# Antibody Fv variants against a DUF1033 family protein

The target was a DUF1033 family protein from Carnobacteriaceae. Its site spanned loops, strands and helical residues, with a mixture of aromatic and charged side chains.

Target sequence: MYQIFFTEGEYEPWWFFEDWQSLIIKKIDYPDLNDAKIAYREFTQELANQYPYQKEKEPYLAAYWCEEEMVYCESCEDDIQLFHGVMLLKDEKVLE

Starting Fv: VH: EVQLVESGGGLVQPGGSLRLSCAASGFTFSDYWMNWVRQAPGKGLEWVGEIKREKYGGTTHYAESVKGRFTISRDDSKNSLYLQMNSLKTEDTAVYYCARSRSPFGIGPPGPHGVDPWGQGTTVTVSS VL: DIVMTQTPLSLSVTPGQPASISCKSSQSLLELKALFYFNWVLQKPGQSPQRLIYEIDDRDSGVPDRFSGSGSGTDFTLKISRVEAEDVGVYYCMQSYGPATFGQGTKLEIK

Co-folded model of the target and the binder:
Amino acid sequence: MYQIFFTEGEYEPWWFFEDWQSLIIKKIDYPDLNDAKIAYREFTQELANQYPYQKEKEPYLAAYWCEEEMVYCESCEDDIQLFHGVMLLKDEKVLE
Amino acid sequence: EVQLVESGGGLVQPGGSLRLSCAASGFTFSDYWMNWVRQAPGKGLEWVGEIKREKYGGTTHYAESVKGRFTISRDDSKNSLYLQMNSLKTEDTAVYYCARSRSPFGIGPPGPHGVDPWGQGTTVTVSS
Amino acid sequence: DIVMTQTPLSLSVTPGQPASISCKSSQSLLELKALFYFNWVLQKPGQSPQRLIYEIDDRDSGVPDRFSGSGSGTDFTLKISRVEAEDVGVYYCMQSYGPATFGQGTKLEIK
Repeated sequence: MYQIFFTEGEYEPWWFFEDWQSLIIKKIDYPDLNDAKIAYREFTQELANQYPYQKEKEPYLAAYWCEEEMVYCESCEDDIQLFHGVMLLKDEKVLE
Repeated sequence: EVQLVESGGGLVQPGGSLRLSCAASGFTFSDYWMNWVRQAPGKGLEWVGEIKREKYGGTTHYAESVKGRFTISRDDSKNSLYLQMNSLKTEDTAVYYCARSRSPFGIGPPGPHGVDPWGQGTTVTVSS
Repeated sequence: DIVMTQTPLSLSVTPGQPASISCKSSQSLLELKALFYFNWVLQKPGQSPQRLIYEIDDRDSGVPDRFSGSGSGTDFTLKISRVEAEDVGVYYCMQSYGPATFGQGTKLEIK
């Protein structure tokens, strides 16, 4: 099963900290990889239009941000940069 | 050019104290969290502790191995980071690096241990 | 611990020719969800080690674009498209997911 995960957090999504699943704000399942790839490109294009800063890693990992989205993180005891992450995974694993 | 230069390392006996300094240049020091990271001979990197920006109280956080013995401080007017090490043990023998991390503006160092750039390191040897 | 094994351990390259260094991890960084904790470090003669490439393929500041990194799973590669005299030194792969471990190093020399 392929999934597209949308995340929000203080880091790019591809670091997979211990409870990274708690950062997931949206998940979409795709039985077919080609459908998932098309959807990933469409979602990342939409985010690229909304945010001035982005970073991508192969395969199918991306992060988007703007300087205006800073929120206080009680556990960090600081304002943090909010990153909007998008990942295409297979059974919650980075593709080969 | 971003630069970090550590100093103050040396040979010290167990139970002794040592104060390390890190001089920063080429960036707005007050905008960044700062870290100390160490590497014992033949071992991996070990995060020692962090200090957040003074704007938010300059809160510090430490690895359990050094908590209660080490104190991190910063002086933004001098672009300087400090590590006060007390009650030193032989296992504290390492090269100590200062490292810049997290910017509040989202253009911070990469990665979860976001320590880039590194200084050259200063060597602390705790030995009888 | 994750063992990093480099090949070759020594390279002698004519200036302007390409070079390639391989690194193999004893455990799959992909399976560990640790893929982007992979780095390349260069220690030039008489200098401290400095990070060259992080997150597999991101060049550090000031690193020329003739350096490139790639890889996944257990297999990672550093390539230099055209070796220059300033590229001499010892290249290490390393992972920072667990206790940091380094490859044995690859000494690059000009032929």

Every structure and binding effect described here was computed, and none was measured. Numbering is sequential along each chain and follows no antibody scheme. Binder residues carry a VH or VL label, and each design was compared with the working design, the best up to that point.

## VH p.Gly111Ser and VL p.Leu30Asp

Together, these mutations were predicted to impair binding severely. VL Leu30 in CDR-L1 had rested against target Val94 and Glu96, while VH Gly111 in CDR-H3 had no stable contact. The variant could not be placed reliably. A carboxylate may have been unwelcome beside a valine and a glutamate, but the two mutations were not separated.

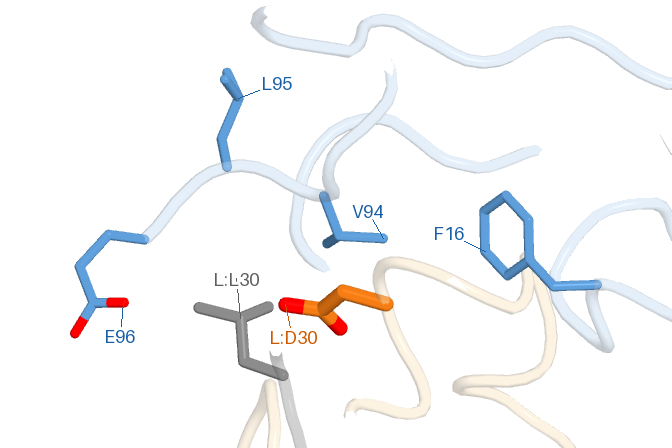
VL p.Leu30Asp overlaid on the earlier pose near target Phe16, Val94 and Glu96, with the old side chain gray, the new one orange and target residues blue. Only one of the repeated predictions is pictured each time, with dashes for its possible hydrogen bonds; a bond that most other predictions lack is treated as absent in the text.

## VH p.Lys52Ile and VH p.Tyr56Leu

With both CDR-H2 mutations, the Fv was far less likely to bind, by the model. Neither original residue had touched the target consistently, and the variant's pose was uncertain, so contacts did not explain the loss.

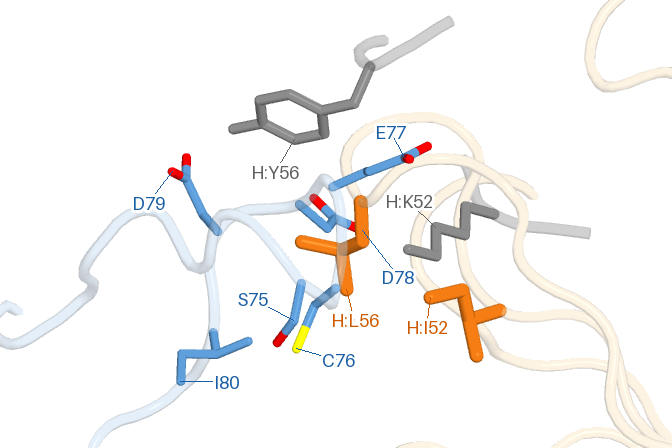
VH p.Lys52Ile and p.Tyr56Leu overlaid on the earlier pose beside target Ser75 through Ile80.

## VH p.Tyr56Lys and VH p.Gly106Asp

Adding these charges to CDR-H2 and CDR-H3 was predicted to impair binding. Neither position held a stable contact before or after. The pose shifted and VL Leu30 lost its packing against target Glu96, suggesting an indirect effect.

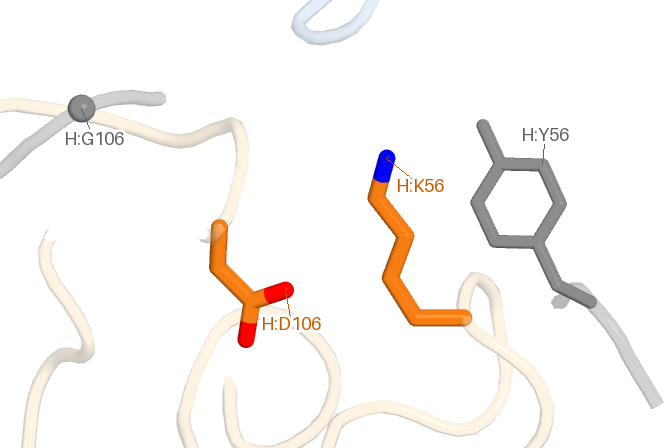
VH p.Tyr56Lys and p.Gly106Asp, with the old binder overlaid on the new pose and no target residue near enough to draw.

## VH p.Phe105Ile

Isoleucine at this CDR-H3 position sharply impaired predicted binding. VH Phe105 had no consistent target partner, and the variant gave no reliable pose, leaving the cause unresolved.

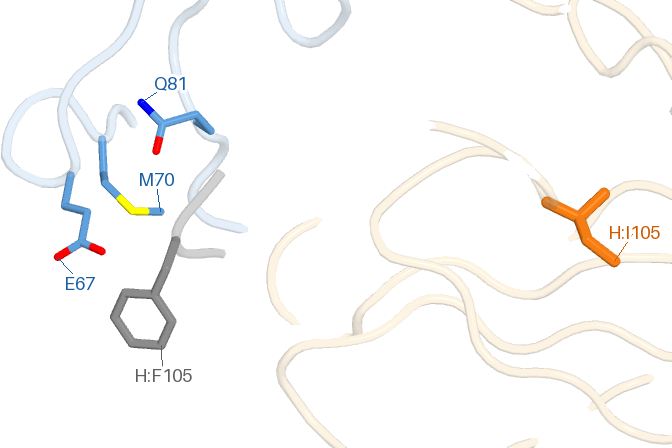
VH p.Phe105Ile overlaid on the earlier pose near target Glu67, Met70 and Gln81.

## VH p.Phe105Met

Methionine at the same position left predicted binding about the same. Like phenylalanine, it made no lasting contact, although the pose shifted and VL Glu55 gained packing against target Lys57. The loop may have accommodated these two side chains more easily than the β-branched isoleucine. The starting Fv remained the working design.

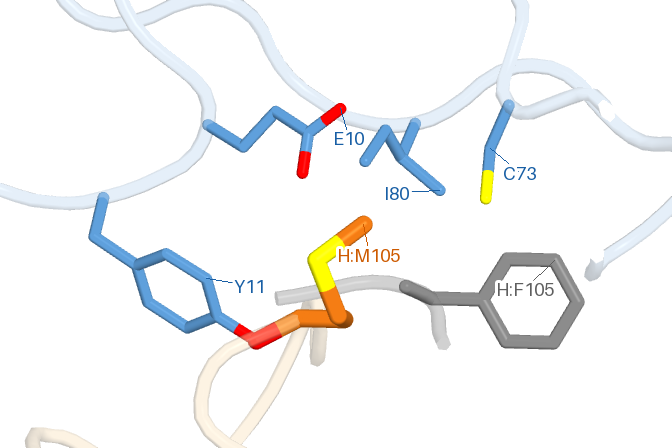
VH p.Phe105Met, with the old binder overlaid on the new pose, near target Glu10, Tyr11, Cys73 and Ile80.

## VH p.Ile107Gly and VH p.Pro112Tyr

This CDR-H3 pair was predicted to improve binding and was carried into the working design. VH Pro112 had packed against target Trp15 and Phe17, whereas the tyrosine found no steady partner. VH Ile107 had lacked stable contacts, and the glycine only grazed target Trp65, Met70 and Gln81.

The Fv adopted a different pose, in which CDR-H2 engaged target Asp78 and Asp79. Removing a proline and adding a glycine both loosen a backbone, which may have permitted the rearrangement. Neither mutation could be credited alone.

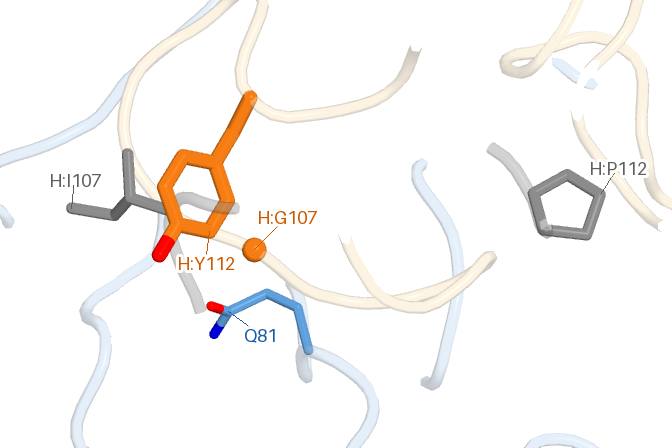
VH p.Ile107Gly and p.Pro112Tyr, with the old binder overlaid on the new pose, near target Gln81.

## VH p.Tyr56Lys

Lysine alone at this CDR-H2 position made binding less likely, by the model. In the working design, VH Tyr56 lay against target Tyr72, Asp78 and Asp79 and hydrogen-bonded to the last. Lysine kept the packing with target Asp78 and formed a salt bridge to Asp79, but lost Tyr72.

Nearby, VH Lys55 lost its own bridge to target Asp79, and VH Trp33 and Thr59 lost packing. The new charge probably just replaced an existing ion pair while sacrificing the ring's broad surface.

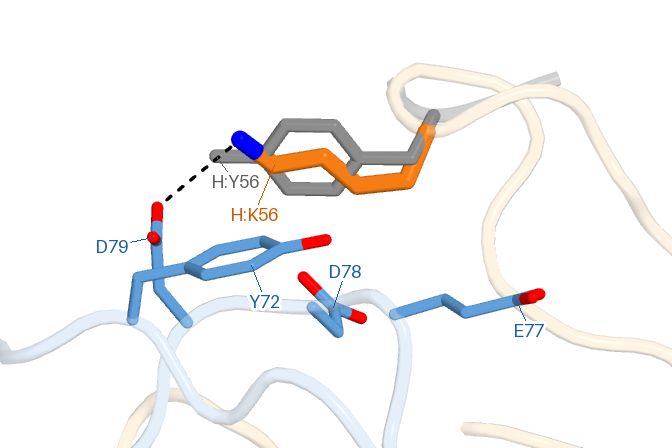
VH p.Tyr56Lys beside target Tyr72, Glu77, Asp78 and Asp79.

## VH p.Arg53Gly

Removing this CDR-H2 side chain was predicted to impair binding greatly. VH Arg53 had formed salt bridges with both target Asp78 and Asp79. Glycine held neither, and the Fv took another pose. The guanidinium group, able to span adjacent carboxylates, appeared to be an anchor.

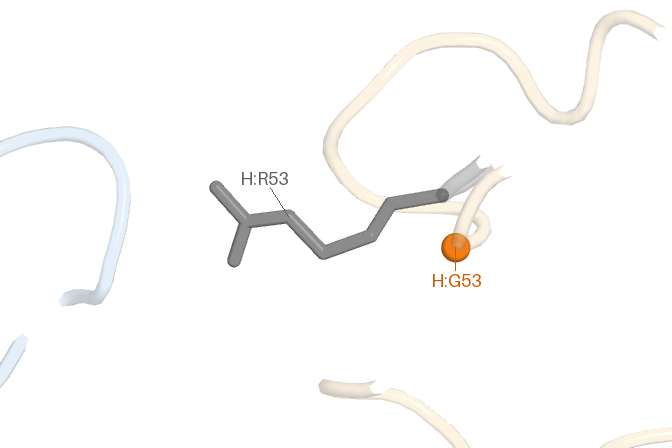
VH p.Arg53Gly, with the old binder overlaid on the new pose and no target residue within drawing distance.

## VH p.Gly108Ser

Predicted binding was essentially unchanged by this CDR-H3 mutation, which was not kept. The backbone hydrogen bond from VH Gly108 to target Trp65 disappeared, as did VH Pro110 packing there. In apparent compensation, VH Arg102 hydrogen-bonded to the target Asp79 backbone, the VH Gly106 backbone bonded to target Gln81, and VH Phe105 met target Glu67.

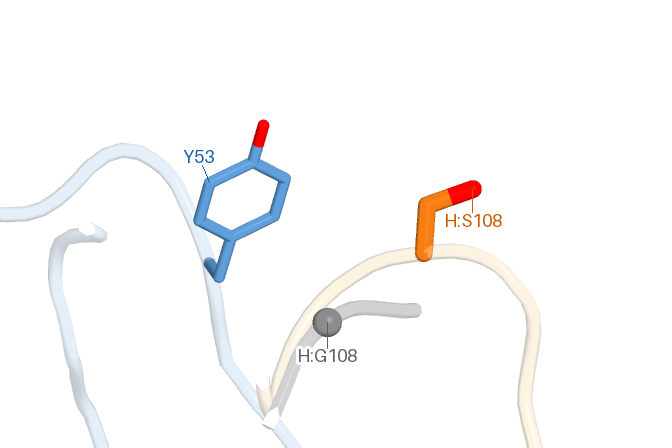
VH p.Gly108Ser, with the old binder overlaid on the new pose, near target Tyr53.

## VH p.Arg53Tyr and VL p.Lys33Met

The model rated this double mutant much less likely to bind. VH Tyr53 packed against and hydrogen-bonded to target Asp78, but both arginine salt bridges were gone. VH Trp33 and Lys52 also lost hydrogen bonds, though VH Ser103 gained one. In CDR-L1, VL Met33 kept contact with target Phe17 and added Tyr11, while giving up the lysine's bridge to target Asp19. Neutral contacts seemed a poor exchange for ion pairs, although each mutation's share was unknown.

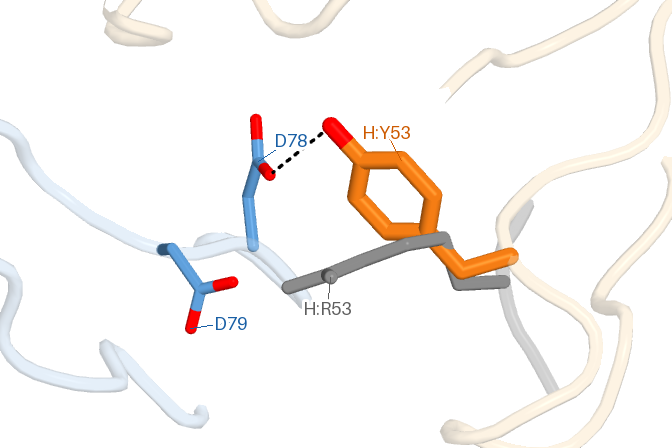
VH p.Arg53Tyr beside target Asp78 and Asp79.

## VH p.Tyr56Gln

Glutamine in place of the CDR-H2 tyrosine was predicted to impair binding. It touched target Asp78 and hydrogen-bonded to the Glu77 backbone, but no longer reached target Tyr72 or Asp79. The pose shifted, VH Arg53 lost its bridge to target Asp79, and VH Trp33 and Lys52 also lost interactions. As with lysine, a flexible polar side chain seemed unable to support its neighbours as the ring had.

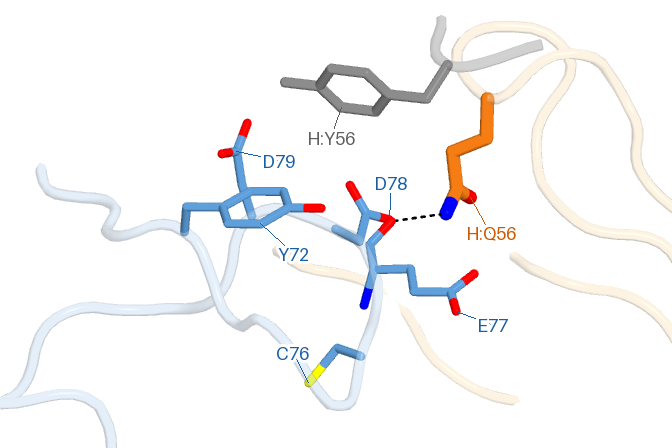
VH p.Tyr56Gln near target Tyr72 and Cys76 through Asp79.

## VH p.His113Arg

Arginine at this CDR-H3 position improved predicted binding and joined the working design. VH His113 had no stable contact, whereas arginine formed a salt bridge with target Glu12 and lay against Phe83. Its length and dependable positive charge probably let it use a carboxylate that histidine had not engaged. Elsewhere, VH Phe105 and Gly106 gained contacts with target Glu67 and Gln81, respectively, while VH Gly108 and Pro110 released target Trp65.

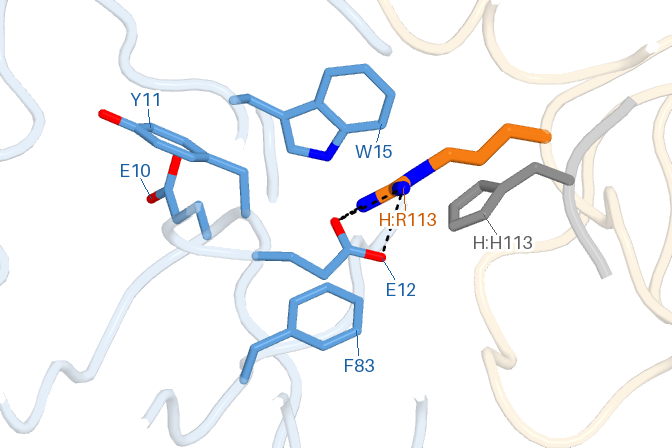
VH p.His113Arg among target Tyr11, Glu12, Trp15 and Phe83.

## VH p.Arg113Tyr

Replacing that arginine with tyrosine made the Fv less likely to bind, by the model. The salt bridge vanished, and the ring only brushed target Glu12 and Phe83. Together with the histidine result, this suggested that charge and reach mattered more here than aromatic bulk.

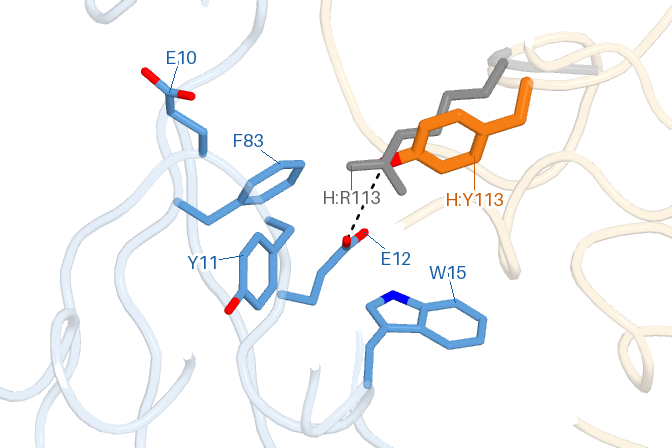
VH p.Arg113Tyr among target Tyr11, Glu12, Trp15 and Phe83.

## VH p.Tyr112Val

Valine at this CDR-H3 position made little difference to predicted binding, and tyrosine was retained. VH Tyr112 had only skimmed target Gln81 and Phe83, and valine made no persistent contact. VH Gly107, Gly108 and Pro109 gained interactions as VH Pro104 and Phe105 lost some. The ring therefore seemed dispensable, consistent with a backbone explanation for the gain from the pair that introduced it.

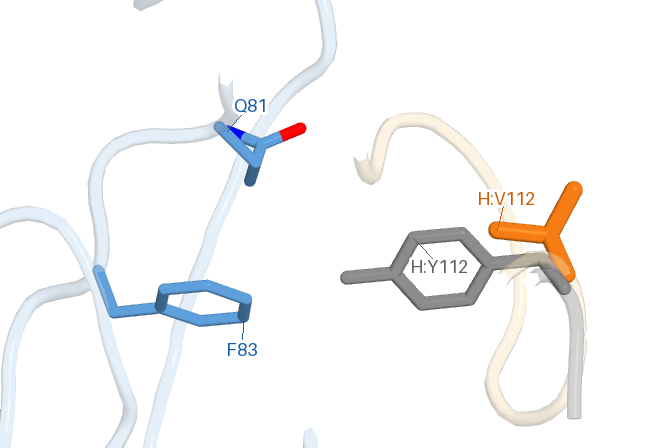
VH p.Tyr112Val near target Gln81 and Phe83.

## VL p.Phe36Pro

This CDR-L1 mutation was predicted to improve binding and was carried forward. Proline nestled against target Tyr11, Trp15 and Phe17, the same partners phenylalanine had. Contacts did not explain the gain: VH Arg113 lost packing with target Phe83, and VL Glu31 approached the like-charged target Glu18. Proline may have stiffened the loop in a shape suited to the aromatic patch.

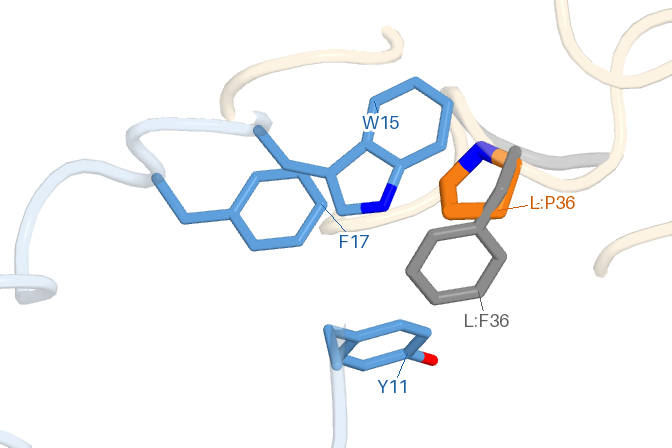
VL p.Phe36Pro against target Tyr11, Trp15 and Phe17.

## VH p.Arg53Asn and VL p.Glu31Arg

By the model, this pair made binding far less likely, and it was not kept. VH Asn53 replaced neither salt bridge to target Asp78 and Asp79. VL Arg31 removed the like-charge pairing with target Glu18 but found no stable partner. The pose shifted, separating VH Trp33 from target Asp78 and breaking the VH Lys52 bond to the target Cys76 backbone. Given the glycine result, losing VH Arg53 was the likelier cause.

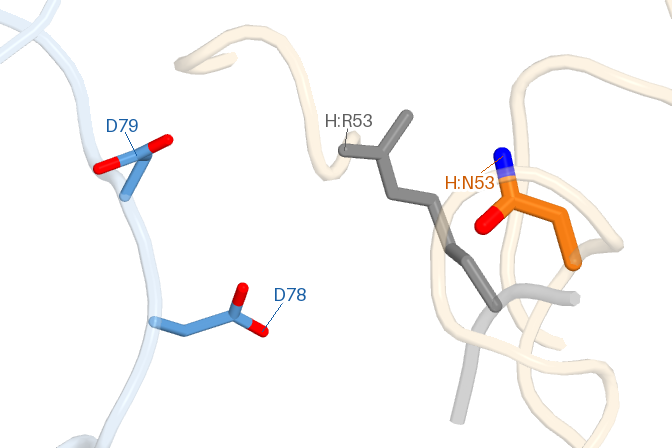
VH p.Arg53Asn beside target Asp78 and Asp79.

## The resulting Fv

The best design combined VH p.Ile107Gly, VH p.Pro112Tyr, VH p.His113Arg and VL p.Phe36Pro. It was predicted to bind far better than the starting Fv, with a confidently modelled interface.

Final Fv: VH: EVQLVESGGGLVQPGGSLRLSCAASGFTFSDYWMNWVRQAPGKGLEWVGEIKREKYGGTTHYAESVKGRFTISRDDSKNSLYLQMNSLKTEDTAVYYCARSRSPFGGGPPGYRGVDPWGQGTTVTVSS VL: DIVMTQTPLSLSVTPGQPASISCKSSQSLLELKALPYFNWVLQKPGQSPQRLIYEIDDRDSGVPDRFSGSGSGTDFTLKISRVEAEDVGVYYCMQSYGPATFGQGTKLEIK

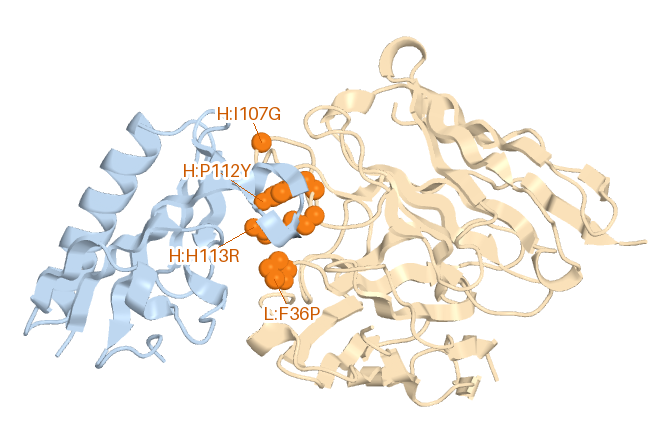
The whole complex, with the target pale blue, the binder pale orange and side chains that differ from the start as orange spheres.

## What the predictions favored

The predictions favored positive charge facing target Glu77, Asp78 and Asp79. Arginine at VH 53 had the strongest support, flanked by salt bridges from VH Lys52 and Lys55 and packing from VH Trp33. At VH 56, tyrosine's combination of a ring and a hydrogen bond outperformed lysine and glutamine. At VH 113, a long cationic side chain reaching target Glu12 was preferred.

On the VL side, target Tyr11, Trp15 and Phe17 were covered by nonpolar CDR-L1 surface, including VL Leu30, Leu35 and Pro36, with proline favored over phenylalanine. VL Lys33 paired with target Asp19, and VL Glu55, Asp57 and Asp58 met target Lys55 and Lys57, although these pairings were not tested individually.

CDR-H3 tolerated serine at VH 108 and valine at VH 112. The predictions argued against removing either VH Arg53 or Arg113, or trading the VH Tyr56 ring for a flexible polar side chain. They also disfavored isoleucine at VH 105 in the starting Fv, showing that a loop position without stable contacts was not necessarily free to change.